Interviewer: The target is the mercuric ion-binding protein from Komagataeibacter: MAATGLQQVEGIENMETLTINIGGMTCDGCASKVVHALESVEGVSMVQVSLEKGKATVTYDGRYTNVDDLFAAVDDAGFDAGY

The starting antibody Fv is: VH: EVQLVESGGGLVQPGGSLRLSCAASGFVFASFFMNWVRQAPGKGLEWVGEIKTEADGGTTHYAESVKGRFTISRDDSKNSLYLQMNSLKTEDTAVYYCARRMQVIIDGESLNTSLGPWGQGTTVTVSS VL: DIVMTQTPLSLSVTPGQPASISCKSSQSLLSDYGMTLLNWVLQKPGQSPQRLIYEADVRASGVPDRFSGSGSGTDFTLKISRVEAEDVGVYYCMQNLDPPTFGQGTKLEIK

Predicted structure:
Amino acid sequence: MAATGLQQVEGIENMETLTINIGGMTCDGCASKVVHALESVEGVSMVQVSLEKGKATVTYDGRYTNVDDLFAAVDDAGFDAGY
Amino acid sequence: EVQLVESGGGLVQPGGSLRLSCAASGFVFASFFMNWVRQAPGKGLEWVGEIKTEADGGTTHYAESVKGRFTISRDDSKNSLYLQMNSLKTEDTAVYYCARRMQVIIDGESLNTSLGPWGQGTTVTVSS
Amino acid sequence: DIVMTQTPLSLSVTPGQPASISCKSSQSLLSDYGMTLLNWVLQKPGQSPQRLIYEADVRASGVPDRFSGSGSGTDFTLKISRVEAEDVGVYYCMQNLDPPTFGQGTKLEIK
Repeated sequence: MAATGLQQVEGIENMETLTINIGGMTCDGCASKVVHALESVEGVSMVQVSLEKGKATVTYDGRYTNVDDLFAAVDDAGFDAGY
Repeated sequence: EVQLVESGGGLVQPGGSLRLSCAASGFVFASFFMNWVRQAPGKGLEWVGEIKTEADGGTTHYAESVKGRFTISRDDSKNSLYLQMNSLKTEDTAVYYCARRMQVIIDGESLNTSLGPWGQGTTVTVSS
Repeated sequence: DIVMTQTPLSLSVTPGQPASISCKSSQSLLSDYGMTLLNWVLQKPGQSPQRLIYEADVRASGVPDRFSGSGSGTDFTLKISRVEAEDVGVYYCMQNLDPPTFGQGTKLEIK
């Protein structure tokens, strides 16, 4: 099932952008924890986090990772990942 | 596959000029800050400068050792990064690398968490 | 500029044995967002630099888990649990706060 918030990067095969809604991101250090978790996933090249919107946007190489791994990384960091 | 290929190195006399290029592929070049780093023969690495994306104003930042003499530019339509080097000195002799910055943004502020991948390098020799 | 001091500058290790490299910064590398902007870069003989560790303890893609980084504030360590022949090269620590600066490098050799 195609996930809401997932888009292929224009003109680059296997590069995708995922927008993740992140629950529980309410502290001063929460954004850095989310960034750290997502950067740790192989193939990630861009991470943007908004505390105000409760969202993260991740650009990654689909040959090395996928949506499930990215959601798991956020969940393992202590936050609720979703679309 | 991400690739960065530097070119334009060569032999030049002190006071001369040289322009380096870095051809990028395998990623959306326009979305990434790009960096130049150099390595003098037998020495360590030295950061030269960075250029931001057009979306962030396209601004540049330089090491004090090259400020006023070197200019970084980019052409996103050609996926290319440039280093214009003027008033060259013998101490500018080095292998020059381009490197991509991992893009991390928290609430609109960009953080420099790492550099990589790196290109293969191009050699500049400034000698009489 | 933030000064990065590496010790030792040269290290000779028997294959299969551990290695440890220290890097000390002249000021804290903790960013306003709680991230430590410390990188380790490896340059193998005749090659360009490659990412090894970033944010003090995050392994870059493709880096074996025998490499680990640790530390915070001003004191950082890179450890190789079992040195292999392919690990020879010069290891640099690098801070990314502003402007980026590198340590002097540590040359790792096999004895």

All structures and outcomes discussed here come from computation, not measurement.

With each chain numbered sequentially, what does heavy I105→T do?

Designer: It is predicted to be beneficial, and this variant becomes the parent. In CDR-H3, threonine keeps the backbone hydrogen bonds to target V47 and V49 but gives up isoleucine's packing against Q48. The pose shifts, bringing heavy V28 against target G11 and heavy M102 against target V44, which may account for the gain.

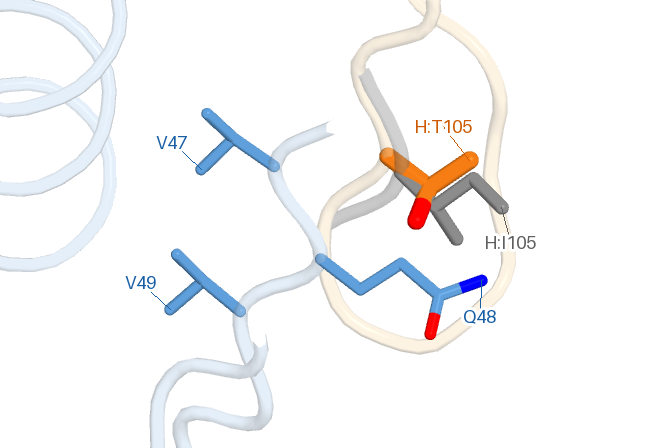
Heavy I105→T is shown beside target V47, Q48 and V49, with the old side chain gray, the new one orange and target residues blue. Throughout, dashed lines are the polar contacts of just the one model drawn; the text counts only contacts that most of the models share.

Interviewer: What about heavy V28→N, in CDR-H1?

Designer: That is predicted to be deleterious, so the parent stays. Valine lies against target G11, I12 and M15, whereas asparagine reaches only M15. A polar amide probably suits this greasy patch less well.

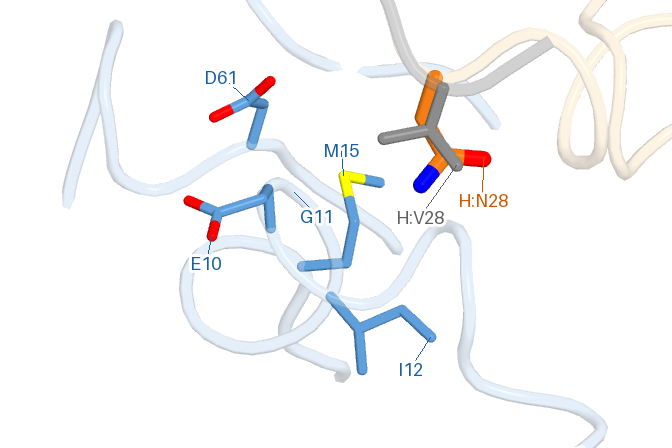
Heavy V28→N is shown with target G11, I12 and M15.

Interviewer: How does heavy M102→L fare?

Designer: The prediction is neutral, and methionine stays. Either hydrophobic side chain lets this CDR-H3 position cover target E39, V44 and S45. Light E55 gains packing against target H36, to no evident advantage.

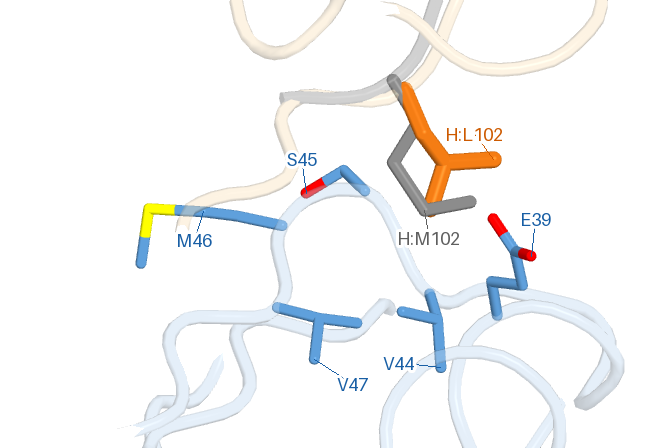
Heavy M102→L appears beside target E39, V44 and S45.

Interviewer: And heavy Q103→K together with light Y33→F?

Designer: The pair is predicted to be neutral and is not kept. Heavy K103 retains the packing against target M46 and the backbone bond to V47, but loses the one to S45. In CDR-L1, tyrosine grazes target D28 and phenylalanine grazes G29, so little seems at stake there.

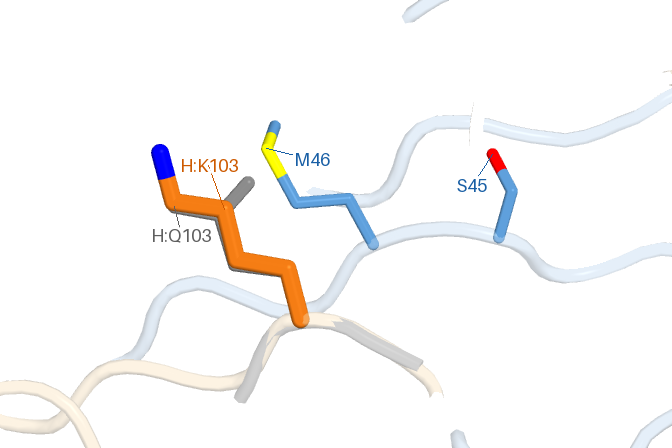
Heavy Q103→K is drawn with target S45 and M46.

Interviewer: What happens with heavy F27→R plus heavy I106→Y?

Designer: This variant is predicted to be strongly deleterious, and it cannot be placed reliably on the target. In the parent, heavy F27 has no stable target contact, while heavy I106 rests against A31 and V35 on the target helix. Tyrosine may be too bulky there, or arginine may disturb CDR-H1, but the effects cannot be separated.

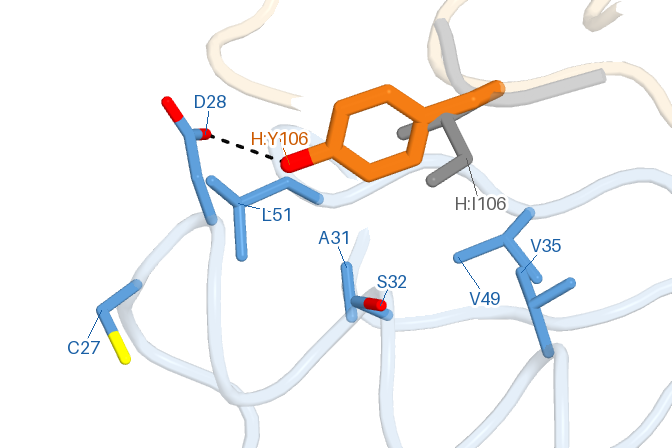
Heavy I106→Y is shown among target A31, S32, V35 and V49.

Interviewer: What does the framework replacement light Y54→L do?

Designer: It comes out neutral in the prediction, so tyrosine remains. Tyrosine leans on target E39 and hydrogen-bonds to S40, while leucine only brushes E39. New packing between light E55 and target H36 may offset the loss.

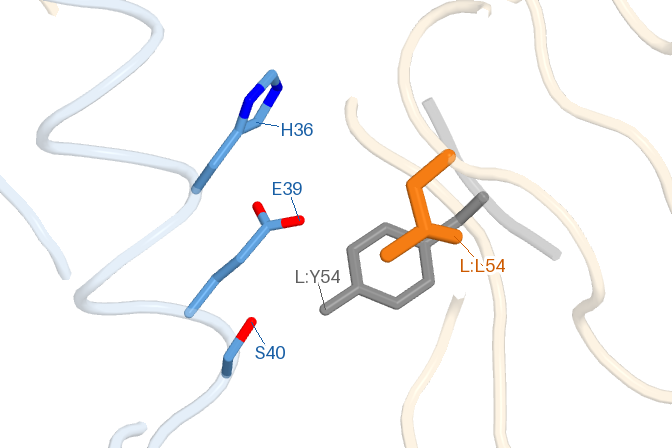
Light Y54→L appears with target H36, E39 and S40.

Interviewer: How about heavy S31→D, in CDR-H1?

Designer: A strongly deleterious effect is predicted. Serine skims target M15 and S45, while aspartate meets M46 in a shifted pose. Light Y54 gains a hydrogen bond to the backbone of target E39, but heavy V28 comes away from target G11 and M15. A carboxylate may be hard to accommodate on this methionine-rich surface.

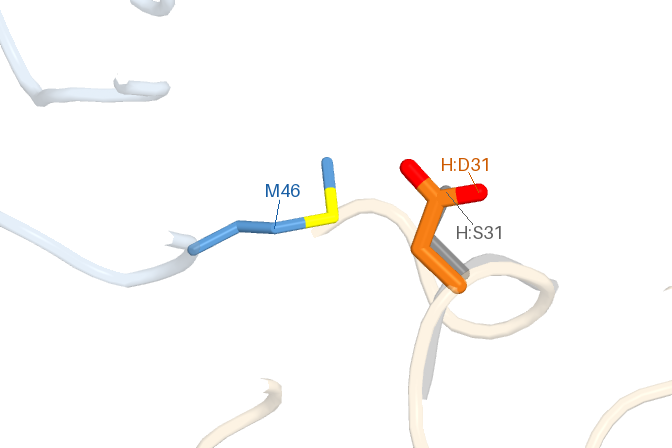
Heavy S31→D is shown near target M46, with the old binder laid onto the new pose.

Interviewer: And light G34→D, in CDR-L1?

Designer: That is predicted to be neutral and is not carried forward. Glycine has no lasting contact, and aspartate just reaches target D28 and G29. Elsewhere, heavy N79 gains a hydrogen bond to target E10, without apparent benefit.

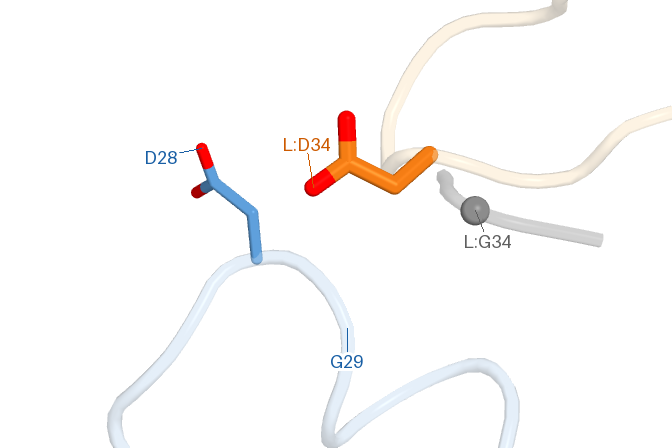
Light G34→D is drawn beside target D28 and G29.

Interviewer: What comes of heavy D107→L?

Designer: It is predicted to be strongly deleterious. This CDR-H3 aspartate pairs backbone to backbone with target V49, sits against S50 and L51, and hydrogen-bonds to the L51 backbone. With leucine, no dependable pose emerges, suggesting that the end of this target strand favors a short polar partner.

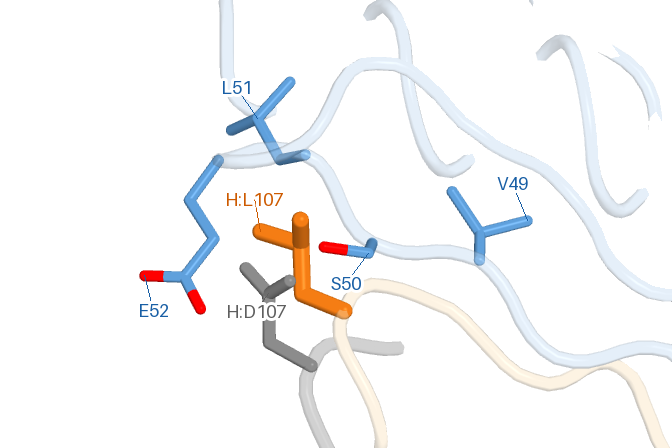
Heavy D107→L is laid onto the parent's pose beside target V49, S50, L51 and E52.

Interviewer: What about heavy D107→K?

Designer: Lysine is also predicted to be strongly deleterious, so aspartate stays. The antibody adopts a different pose, in which lysine has no consistent contact with the target. Polarity alone seems insufficient, and aspartate's size, charge or ability to accept hydrogen bonds may be what matters.

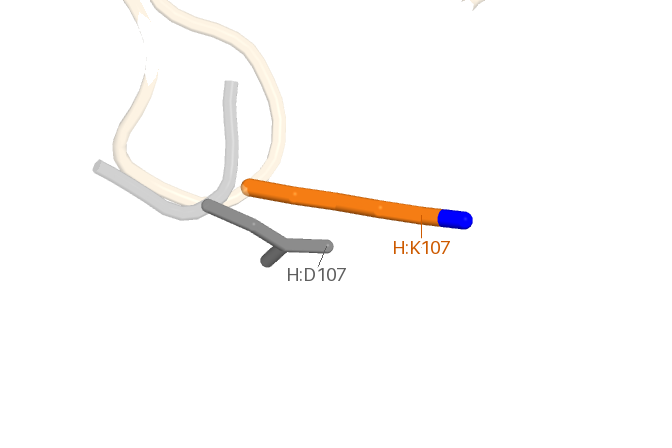
Heavy D107→K is shown with the old binder laid onto the new pose.

Interviewer: How do heavy S31→M and light G34→E fare together?

Designer: They are predicted to be beneficial, and both enter the parent. Where serine made glancing contact, methionine settles against target S45 and T59, plausibly because a long, uncharged side chain can lie across the strands. Light E34 reaches target D28, which glycine did not, despite their like charges. Heavy I106 adds contact with target V49 and light Y33 with target D28, while heavy D107 nears the similarly charged target E52. Neither replacement can be credited alone.

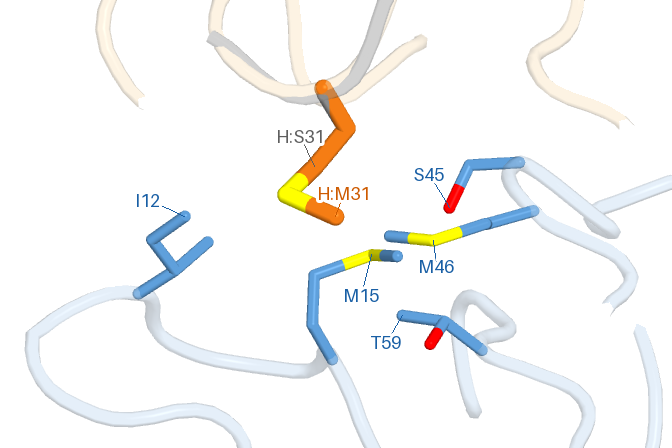
Heavy S31→M appears with target M15, S45, M46 and T59.

Interviewer: And heavy T105→N with heavy I106→L?

Designer: That combination is predicted to be deleterious and is dropped. Asparagine keeps both backbone bonds and adds packing against target Q48, while leucine holds target A31 and V49 but loses V35. Heavy D107 gains a hydrogen bond to target S50, and light Y33 leaves target D28. Leucine's different branching may fit the helix poorly, though either replacement could be responsible.

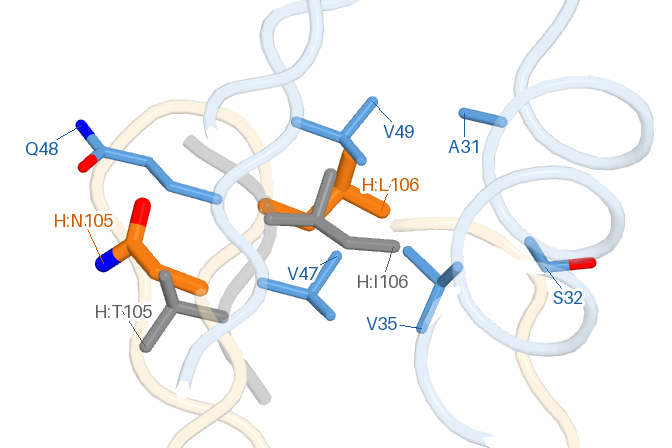
Heavy T105→N and I106→L are shown with target A31, V35, Q48 and V49.

Interviewer: What does light E55→L do in CDR-L2?

Designer: The prediction is strongly deleterious. Leucine still touches target H36 and removes a like-charge pairing with E39, but cannot make glutamate's hydrogen bond to H36. Heavy V28 also loses target M15. Yet heavy M31 gains target M46, and heavy V104 and T113 engage target E39, so the contacts do not readily explain so large a drop.

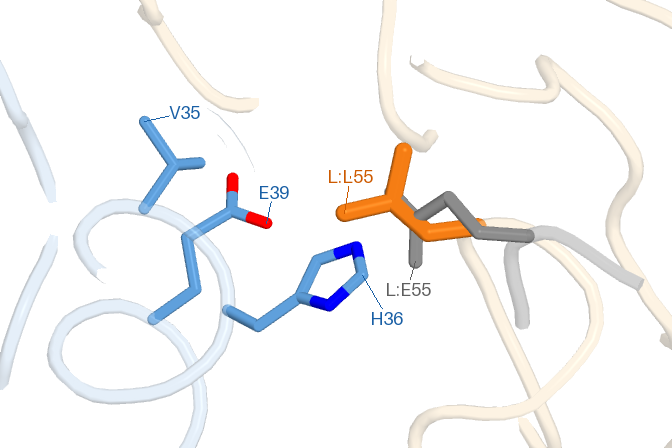
Light E55→L is drawn with target V35, H36 and E39.

Interviewer: How about heavy Q103→M?

Designer: It is predicted to be deleterious, and glutamine is retained. Packing against target M46 survives, but the backbone bond to V47 goes. Glutamine and lysine both keep that bond, so methionine may subtly change how the loop lies along the strand.

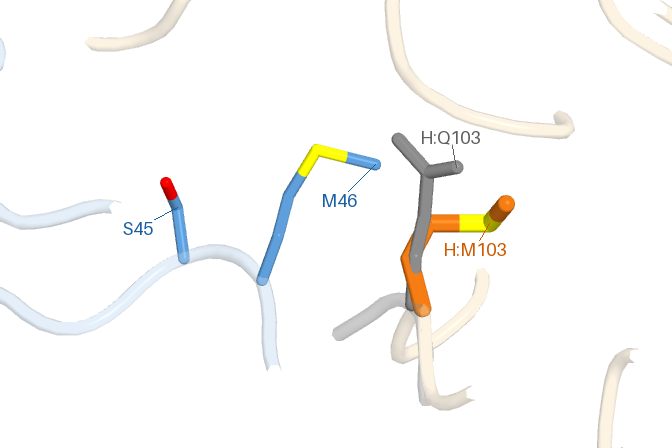
Heavy Q103→M appears beside target S45 and M46.

Interviewer: What happens with light Y33→K and light V58→G?

Designer: Together they are predicted to be strongly deleterious, leaving the pose uncertain. In the parent, light Y33 rests on target D28 and light V58 on target H36. Removing both supports along the helix may be too costly, but their separate roles are unresolved.

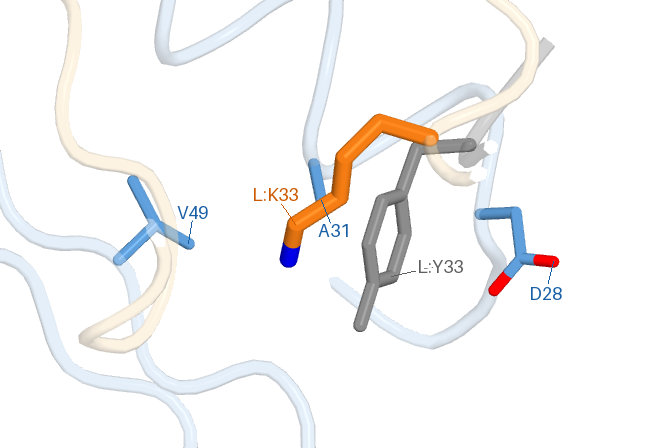
Light Y33→K is laid onto the parent's pose near target D28, A31 and V49.

Interviewer: And heavy I106→M by itself?

Designer: This replacement is predicted to be strongly deleterious. Isoleucine bridges target A31 and V35 on the helix and V49 on the strand, whereas methionine keeps only A31. Gains between heavy M31 and target M15, and heavy D107 and target S50, do not compensate. Together with the leucine and tyrosine variants, this suggests that isoleucine's compact, branched shape matters beyond its hydrophobicity.

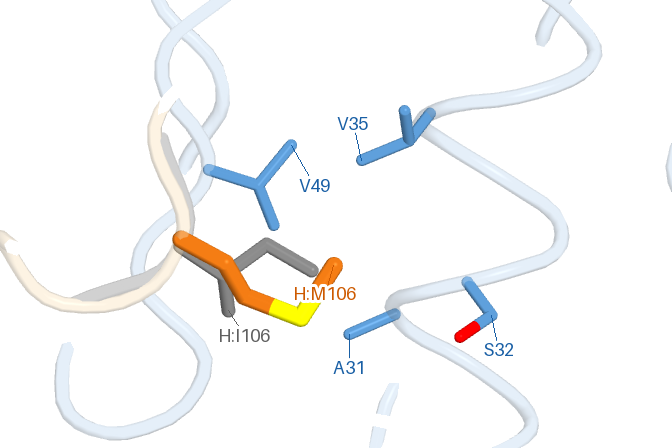
Heavy I106→M is shown with target A31, V35 and V49.

Interviewer: What does light L37→K do?

Designer: It is predicted to be beneficial and joins the parent. Neither side chain at this CDR-L1 position makes a steady contact with the target. Elsewhere, heavy M31 gains packing against target M46 and heavy V104 against target V47, while light E55 loses its hydrogen bond to target H36. The effect is presumably indirect, and the contacts leave its cause open.

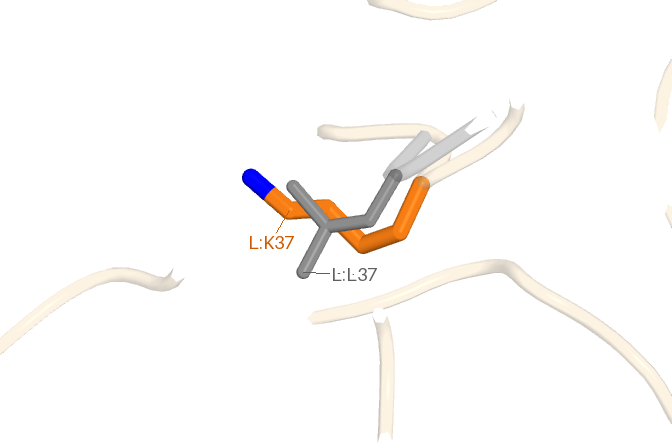
Light L37→K is shown with no target residue close enough to draw.

Interviewer: How does light M35→T fare?

Designer: The predicted effect is deleterious, so the parent stands. Methionine extends from CDR-L1 to target S32 and V35, while threonine only grazes S32 and is probably too short. Heavy D107 is no longer close to the like charge of target E52, but that does not rescue the variant.

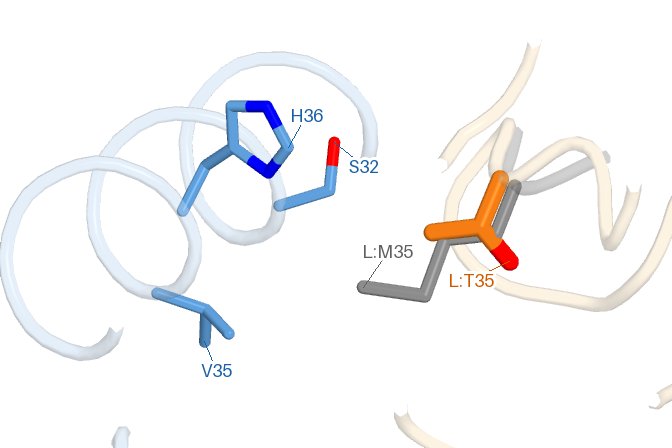
Light M35→T is drawn beside target S32, V35 and H36.

Interviewer: Which design is best overall?

Designer: The one carrying heavy S31→M and I105→T with light G34→E and L37→K. It is predicted to be far better than the start, with a confidently modelled interface.

Its sequence is: VH: EVQLVESGGGLVQPGGSLRLSCAASGFVFAMFFMNWVRQAPGKGLEWVGEIKTEADGGTTHYAESVKGRFTISRDDSKNSLYLQMNSLKTEDTAVYYCARRMQVTIDGESLNTSLGPWGQGTTVTVSS VL: DIVMTQTPLSLSVTPGQPASISCKSSQSLLSDYEMTKLNWVLQKPGQSPQRLIYEADVRASGVPDRFSGSGSGTDFTLKISRVEAEDVGVYYCMQNLDPPTFGQGTKLEIK

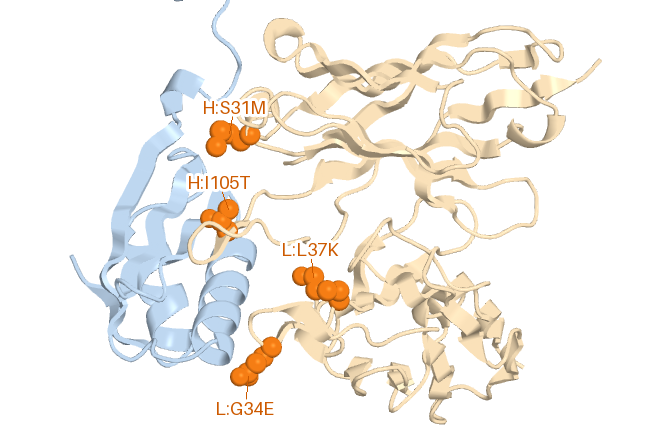
The final complex is shown with the target pale blue, the binder pale orange and the side chains that differ from the start as orange spheres.

Interviewer: What does this target want from a binder?

Designer: The predictions favor a CDR-H3 that pairs with the target strand at V47 and V49 through the backbones of heavy Q103, T105 and D107. They favor isoleucine at heavy 106 between helix and strand, aspartate at heavy 107, and hydrophobic support from heavy V104 and from methionine or leucine at heavy 102.

Around that core, they favor valine at heavy 28, methionine at heavy 31 in combination with glutamate at light 34, and lysine at light 37. Along the target helix, they prefer methionine's reach at light 35 and glutamate at light 55, while light 54 tolerates leucine.

They disfavor reshaping heavy I106, replacing heavy D107, shortening light M35, or changing light Y33 and V58 together. They also argue against asparagine at heavy 28, aspartate at heavy 31, methionine at heavy 103 and leucine at light 55.